User: The target is the Rap1a immunity protein domain-containing protein from Oxalicibacterium flavum.

Target sequence: MQMLLVGSFNTFALDGNYYHNVCNAKDAREGICVGFINGFMNGVSAQAYLTKQQKFFCLPEHVTTLQLIDLFKKQLRDEPQIRHLPSEVLFGGLLKDTFPCR

Starting antibody Fv, numbered sequentially along each chain: VH: QVQLQESGPGLVKPSETLSVTCTVSGGSMTDSFVSQGWIRQPPGKGLEWIGSIYAFGLAFYNPSLKSRVTISVDTSKNQFSLKLSSVTAADTAVYYCARGYYERKKKKKKKKSEEIYHWGQGTLVTVSS VL: DIQMTQSPSTLSASVGDSVTITCRASQSVSNLLAWYQQKPGKAPKLLIYKASTLGSGVPSRFSGSGSGTEFTLTISSLQPDDFATYYCQQESSPYLTFGQGTKLEIK

Predicted complex (target, then binder):
């Protein structure tokens, strides 16, 4: 199985170990982290729009990409026991737990 | 205590779509760190993973079946379902649903969770030629 | 895909024996390996997860060990209830795979 949004590659199925490394890298690899976050957010928004279904999480106004990256880095740092899960599961779950819809 | 129950057609004609539903009781359908999936076992043979679905509809499918398989969730009915299209006699099997969850480390709660895997009892689906 | 190979395919033993079943992965799965027990006509039951952690309600005569590519399930002091088929399963990849199974038969 392989489905990737615009700009994504074979890496969208990688796990939290992979992104723990690249999101904390002090070089161009940090761009991979940004690309993952933006790709995920754009994909979820497009699916919600096209299917007209309720989103699984609800961002407040003014939440920035940098803020989302910081939240993801914190999850990966603080919960090593789940780093082996697919990155989309980790980040999606983080967003649902942090920004539930009401 | 989580319980899973499969319901399926029993008999499906070749070339049609096999559809099985798993009803979940005692567990949240909206939990962010739960996987729900399907495994099958042809009579007298081993276990074959079909696919798993995570939160937000993210699914992973056995590459050998991926062109024919879809897993979906209906949270309002506490169900998740398998559809396998274009079946042949080779798709005759007992179909099991399964659910696992992953421990989230301490949110100030003393609650400790081990990873837990629950299986349904299985339902036989025969593809009659 | 990560291939899981169990050995032996069939194992004969008597009540009271200790037996070991081996599972080999085609690439490292870290400690993300589960063992299941299945009796005829029944669903698989989780015995061990994370290579060595006992599932809920599983007797202590079951133990698991290993990491990376080689894993073992050991059953000490076999009971009549232990004669069944055993499967290993990796969960290191989101594409799950099972071993082909090991049938433990009464001698």
């Amino acid at each position: 199985m392989q489905m990737l949004l615009v700009g994504s590659f074979n890496t969208f199925a990688l796990d939290g170990n992979y992104y723990h490394n690249v999101c904390n890298a002090k070089d161009a690899r940090e761009g991979i982290c940004v690309g993952f976050i933006n790709g995920f957010m754009n994909g979820v928004s497009a699916q919600a729009y096209l299917t007209k279904q309720q989103k699984f999480f609800c961002l407040p106004e003014h939440v920035t990409t940098l803020q989302l990256i910081d939240l993801f880095k914190k999850q990966l740092r603080d919960e090593p026991q789940i780093r082996h899960l697919p990155s989309e599961v980790l980040f999606g779950g983080l967003l649902k737990d942090t920004f539930p819809c009401r | 205590q989580v319980q899973l129950q499969e319901s399926g057609p029993g008999l499906v004609k070749p070339s049609e779509t096999l559809s099985v539903t798993c009803t979940v009781s005692g567990g949240s359908m909206t939990d962010s760190f739960v996987s729900q999936g399907w495994i099958r076992q042809p009579p007298g043979k081993g276990l074959e993973w079909i696919g798993s679905i995570y939160a937000f509809g993210l699914a992973f499918y056995n590459p050998s079946l991926k062109s024919r398989v879809t897993i979906s969730v209906d949270t309002s009915k506490n169900q998740f379902s398998l559809k396998l299209s274009s079946v042949t006699a080779a798709d005759t099997a007992v179909y099991y649903c399964a659910r696992g969850y992953y421990e989230r480390k301490k949110k100030k709660k003393k609650k400790k969770s081990e990873e837990i895997y629950h299986w349904g009892q299985g339902t036989l689906v025969t593809v009659s030629s | 895909d990560i291939q899981m190979t169990q050995s032996p395919s069939t194992l004969s033993a008597s009540v009271g024996d200790s037996v070991t079943i081996t599972c080999r992965a085609s690439q490292s799965v870290s400690n993300l390996l589960a063992w299941y027990q299945q009796k005829p006509g029944k669903a698989p039951k989780l015995l061990i997860y994370k290579a060595s952690t006992l599932g809920s309600g599983v007797p202590s005569r079951f133990s698991g060990s290993g990491s990376g590519t080689e894993f073992t399930l050991t059953i000490s002091s076999l009971q009549p209830d232990d004669f069944a088929t055993y499967y290993c399963q990796q969960e290191s990849s989101p594409y799950l795979t099972f071993g082909q199974g090991t049938k433990l038969e009464i001698k």

Model: All structures and binding effects discussed here are computed predictions, not experimental measurements.

User: What does light L32K do? Leu32, in CDR-L1, rests against the target's His84.

Model: Predicted affinity falls, so the starting design stays. The mutant has no reliable pose from which to read contacts. Leucine offers a nonpolar surface to the histidine ring, and a flexible, charged lysine is probably a poorer partner.

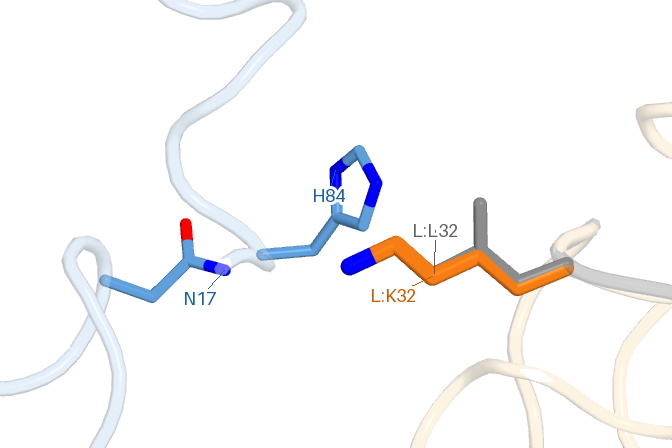
Light L32K laid onto the earlier pose near target Asn17 and His84, with the old side chain gray, the new one orange and target residues blue. Only one of the repeated predictions is pictured each time, with dashes for its possible hydrogen bonds; the description keeps to bonds found in a majority of the models.

User: Heavy Phe33, in CDR-H1, packs against target Leu85, Leu90 and Gly93. How does F33D fare?

Model: It is expected to be a much weaker binder than the starting design, and its placement on the target is uncertain. Aspartate likely fails to cover this hydrophobic patch, and burying its charge there would be costly.

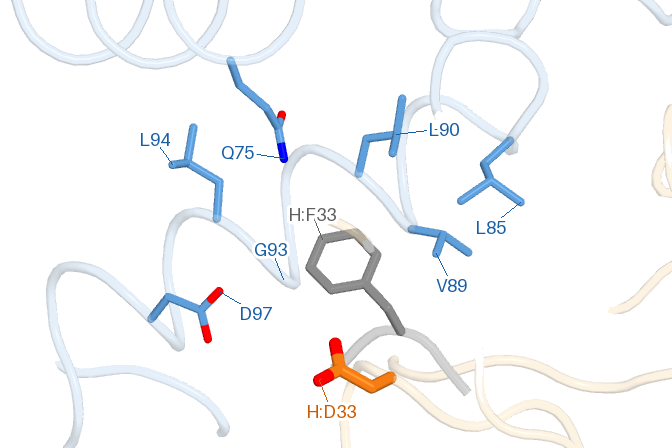
Heavy F33D, with target residues including Leu85, Leu90, Gly93 and Asp97.

User: What about light Y95P? Tyr95, in CDR-L3, makes no consistent contact with the target.

Model: This mutant underperforms in silico and yields no trustworthy pose. Contacts do not explain the loss. A second proline directly after light Pro94 may constrain the loop in an unhelpful shape.

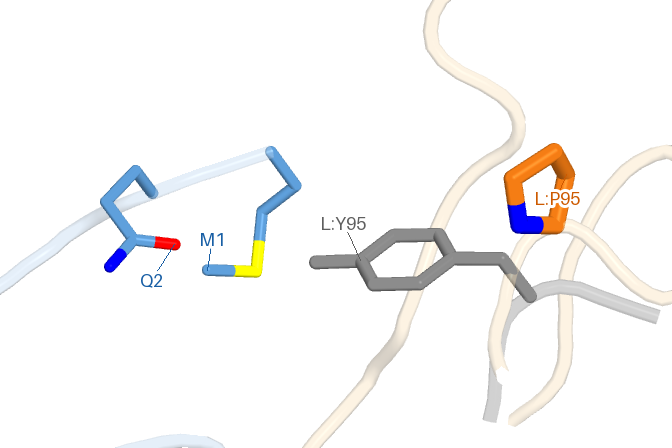
Light Y95P laid onto the earlier pose, near target Met1 and Gln2.

User: Heavy Glu103, in CDR-H3, only grazes target Gln81 and Ile82. What happens with E103D?

Model: The calculation disfavors it relative to the starting design, and no clear binding arrangement emerges. The charge is unchanged and the old contacts are marginal, so the cause is unclear. The shorter side chain might alter the loop's conformation.

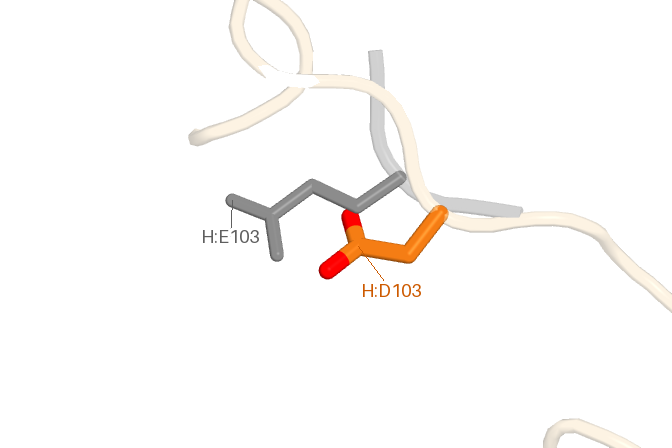
Heavy E103D, with no target residue near enough to be drawn.

User: And heavy F33L, at the ring that sits on target Leu85, Leu90 and Gly93?

Model: Predicted affinity decreases against the starting design, though less than with aspartate. Again the pose is unreliable. Together, the two substitutions suggest that hydrophobicity helps but is not enough: the broad, flat ring probably covers this patch better than a branched side chain can.

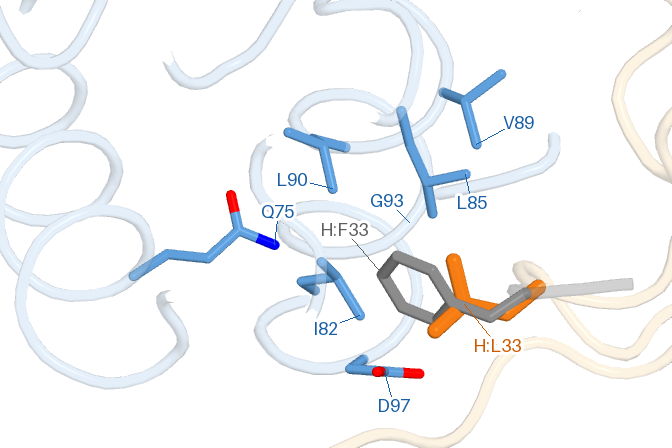
Heavy F33L, with target residues including Ile82, Leu85, Val89, Leu90 and Gly93.

User: Heavy Gln36, in CDR-H1, has no lasting contact with the target. What does Q36W do?

Model: Predicted affinity rises sharply, and this mutant becomes the best design so far. Trp36 makes no steady target contact either, but heavy Phe56, Leu58 and Phe60 all gain packing on target Val89, while heavy Arg104 loses its salt bridge to target Asp97.

The effect therefore appears indirect. Tryptophan may fill space within the heavy domain and support the neighboring loops, letting CDR-H2 settle around Val89.

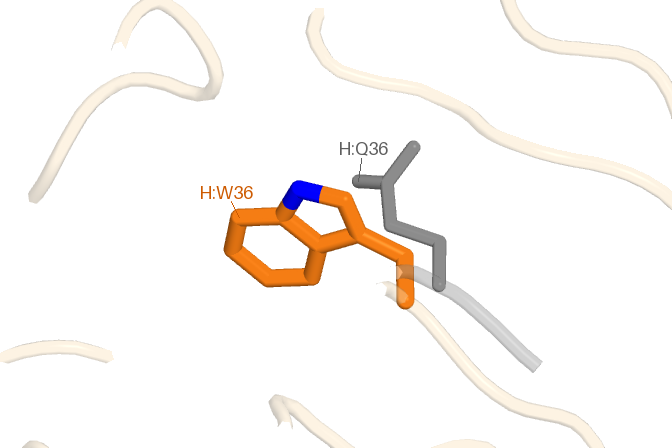
Heavy Q36W, with no target residue within drawing range.

User: With Q36W in place, heavy Phe56 in CDR-H2 lies against the target's Phe56, Val89, Gly92 and Gly93. How does heavy F56L compare?

Model: It underperforms the best design so far by a wide margin in silico. Leucine keeps target Phe56 and Gly92 but loses Val89 and Gly93. Heavy Leu58 and Phe60 also leave Val89, and heavy Phe33 loses target Ile82. The salt bridge from heavy Arg104 to target Asp97 returns without making up the difference.

Glycines leave a helix surface exposed, and an aromatic ring can probably lie across it in a way leucine cannot.

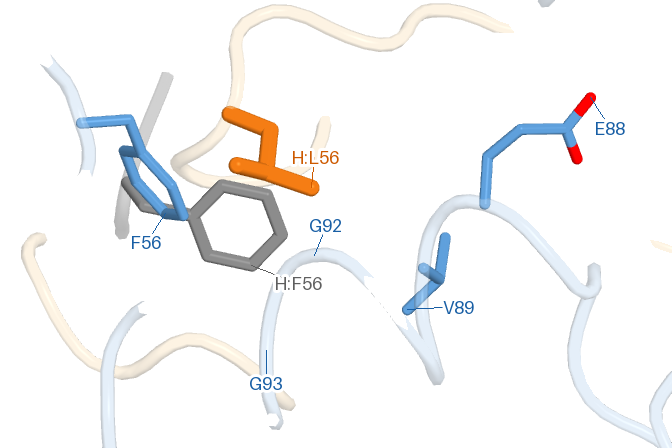
Heavy F56L, with target Phe56, Glu88, Val89, Gly92 and Gly93.

User: Heavy Phe60, also in CDR-H2, contacts target Pro86 and Val89. What is the result of F60Y?

Model: Predicted affinity increases, so F60Y joins Q36W in the best design so far. Tyr60 still packs on Val89, and it now packs on and hydrogen-bonds to target Glu88, while the Pro86 contact drops away. Tyrosine likely suits this boundary between nonpolar and charged surface, keeping the ring while offering a hydroxyl to the carboxylate.

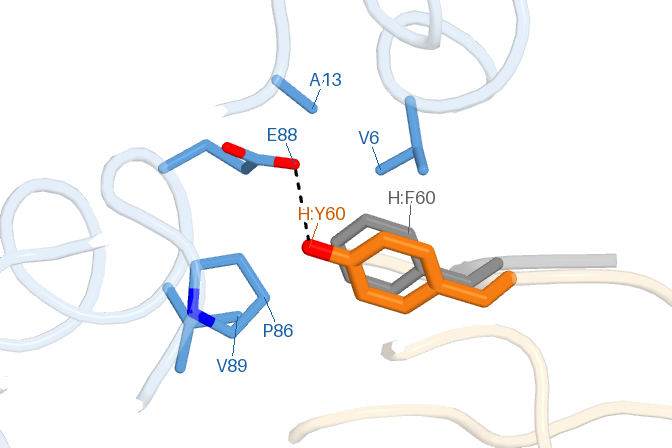
Heavy F60Y, with target residues including Pro86, Glu88 and Val89.

User: Light Pro94, in CDR-L3, sits against target Pro86. What about P94L?

Model: The calculation strongly disfavors it against Q36W/F60Y. Leucine still touches Pro86, so the contacts alone do not account for the drop. Proline may matter because it holds the loop's shape, or because its compact ring fits more neatly.

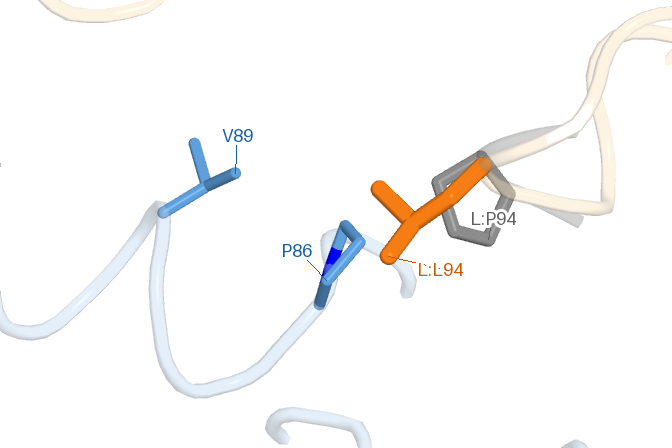
Light P94L, with target Pro86 and Val89.

User: Heavy Lys105, in CDR-H3, just brushes target Gln81. Does K105R change anything?

Model: Predicted affinity is essentially unchanged, and the substitution is not carried forward. Arginine forms a hydrogen bond to the backbone of target Asp78. At the edge of the interface, such a bond may do little more than replace one with water.

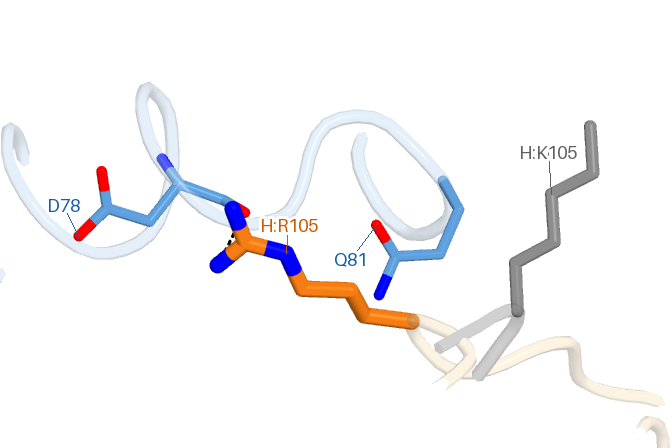
Heavy K105R, with target Asp78 and Gln81.

User: Heavy Gly57, in CDR-H2, lightly touches target Met1, Gln2 and Met3. How does G57Q do?

Model: It is expected to be a far weaker binder than the best design so far. The antibody shifts, and glutamine finds no stable target contact. Heavy Leu58 gains target Pro86 and heavy Lys105 bonds to the target's Asp78 backbone. However, heavy Ser32 loses its hydrogen bond to target Asp97, heavy Phe33 leaves target Leu85, and heavy Phe56 leaves target Gly93.

There may be no room for a side chain here, or the turn may need backbone angles that glycine adopts most easily.

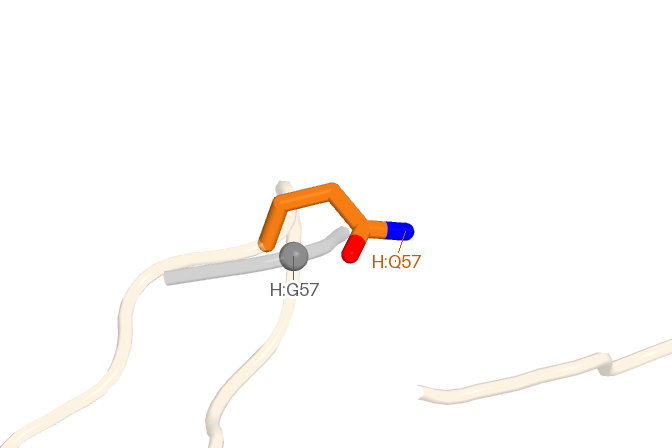
Heavy G57Q, with the old binder laid onto the new pose and no target residue close enough to draw.

User: In the best design so far, heavy Phe56 touches target Phe56, Val89, Gly92, Gly93 and Lys96. What does heavy F56V do?

Model: Predicted affinity falls. Valine retains only target Phe56, the pose moves, and heavy Tyr60 loses both its packing and its hydrogen bond with target Glu88. As with leucine, the likely problem is the missing ring over the helix. The contacts do not explain why the smaller valine costs less than leucine did in the earlier design.

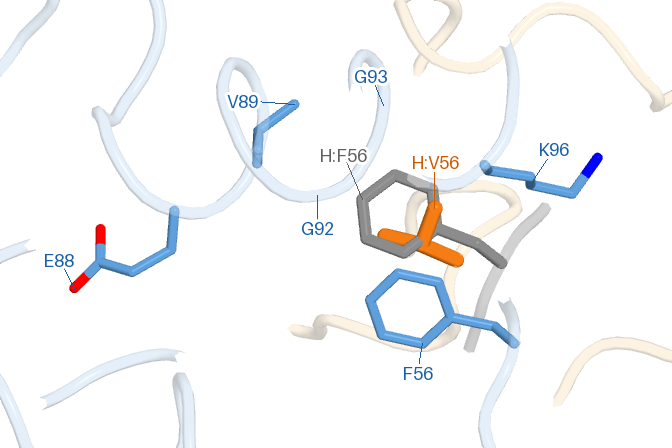
Heavy F56V, with target residues including Phe56, Val89, Gly92, Gly93 and Lys96.

User: What about heavy G57I, at the glycine that skims target Met1, Gln2 and Met3?

Model: This mutant is heavily disfavored by the calculation, with no dependable pose. A polar and a nonpolar replacement both fare badly, which points to limited space or backbone geometry more than to polarity.

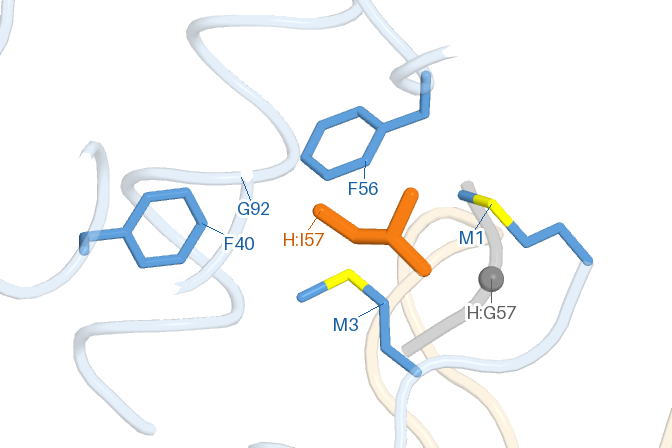
Heavy G57I laid onto the earlier pose, with target Met1, Met3, Phe40, Phe56 and Gly92.

User: Heavy Leu58, in CDR-H2, packs against target Glu88 and Val89. How does L58Y fare?

Model: Predicted affinity decreases steeply from the best design so far. The model cannot place the mutant with confidence, so any explanation is tentative. The longer, rigid tyrosine may crowd a space that leucine fits.

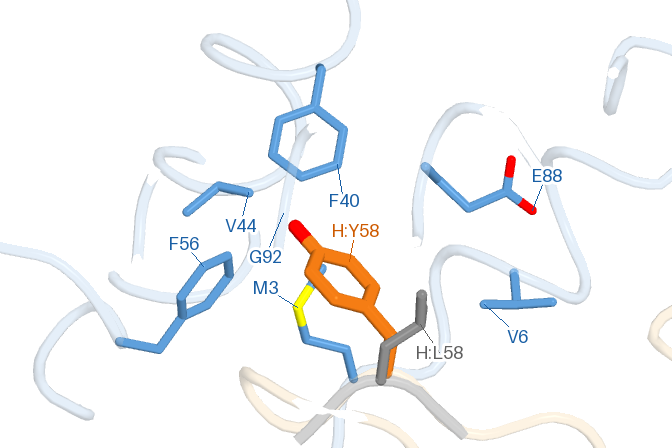
Heavy L58Y laid onto the earlier pose, with target residues including Phe40, Val44, Phe56 and Glu88.

User: Heavy Tyr54, in CDR-H2, leans on target Val89. What happens with Y54H?

Model: It greatly underperforms the best design so far in silico. Histidine hardly reaches Val89, and the antibody repositions. Heavy Phe33 and Phe56 both lose target Gly93, and heavy Phe56 trades target Phe56 for Phe40. Heavy Ile53 gains packing on target Gln47, and the heavy Thr30 backbone hydrogen-bonds to target Lys96, but these do not compensate.

The smaller, more polar ring probably covers Val89 too poorly to hold the surrounding contacts in place.

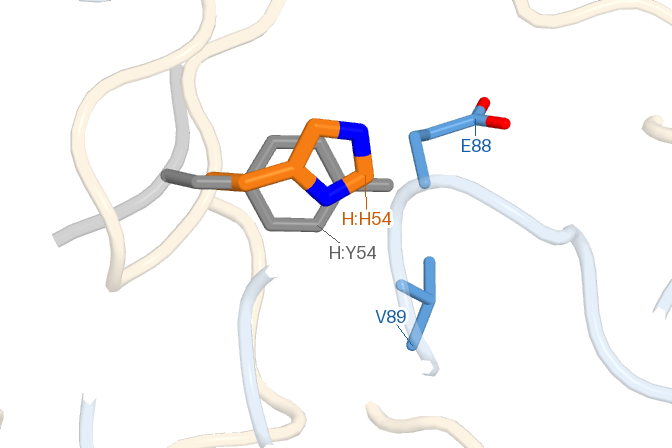
Heavy Y54H, with the old binder laid onto the new pose beside target Glu88 and Val89.

User: Light Tyr95 still has no regular target contact. What does Y95H do?

Model: Predicted affinity stays about level, so the best design so far is retained. Histidine makes no steady contact either. Alongside Y95P, this suggests that the position tolerates a different aromatic side chain but not proline's backbone restriction.

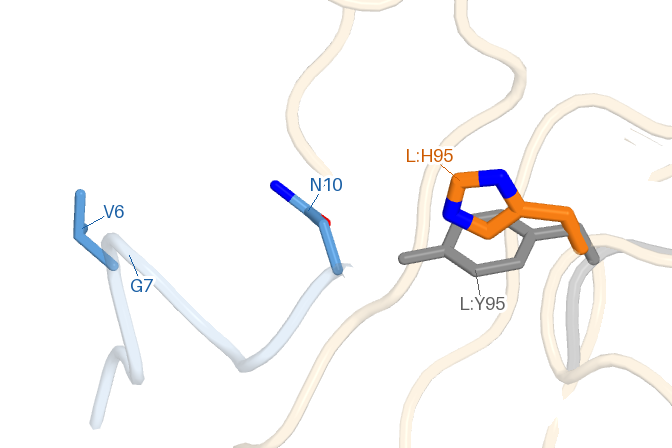
Light Y95H, with target Val6, Gly7 and Asn10.

User: Which design is best overall?

Model: Heavy Q36W/F60Y, with the light chain unchanged. It is expected to be a much stronger binder than the starting design, although its modelled interface is only moderately confident.

Final sequence: VH: QVQLQESGPGLVKPSETLSVTCTVSGGSMTDSFVSWGWIRQPPGKGLEWIGSIYAFGLAYYNPSLKSRVTISVDTSKNQFSLKLSSVTAADTAVYYCARGYYERKKKKKKKKSEEIYHWGQGTLVTVSS VL: DIQMTQSPSTLSASVGDSVTITCRASQSVSNLLAWYQQKPGKAPKLLIYKASTLGSGVPSRFSGSGSGTEFTLTISSLQPDDFATYYCQQESSPYLTFGQGTKLEIK

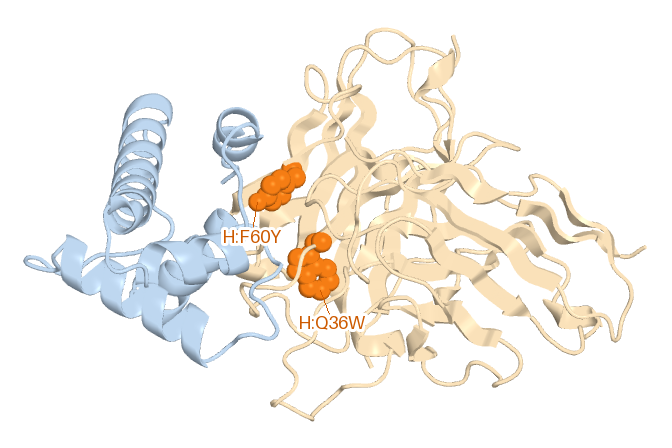
The final complex, with the target pale blue, the binder pale orange and the side chains that differ from the start shown as orange spheres.

User: What does this target want from a binder?

Model: The predictions favor close, largely aromatic packing on the target helix around Val89, Gly92 and Gly93. They prefer phenylalanine at heavy 33 and 56, tyrosine at heavy 54 and leucine at heavy 58, all of which meet Val89. Tyrosine at heavy 60 adds a hydrogen bond to target Glu88. Tryptophan at heavy 36 and glycine at heavy 57 appear to support this arrangement. On the light chain, Leu32 is favored against target His84 and Pro94 against target Pro86.

The final model also pairs heavy Ser32 with target Asp97, heavy Tyr61 with target Gln2, heavy Tyr102 with target Ile82 and heavy Arg104 with target Glu79, though no mutant tests these positions. Heavy 105 tolerates arginine and light 95 histidine, without predicted gain.

The calculations argue against shrinking the rings at heavy 33, 54 and 56, adding bulk at heavy 57 or 58, and placing charge at heavy 33 or light 32. They also disfavor shortening heavy Glu103, removing the proline at light 94 or adding one at light 95.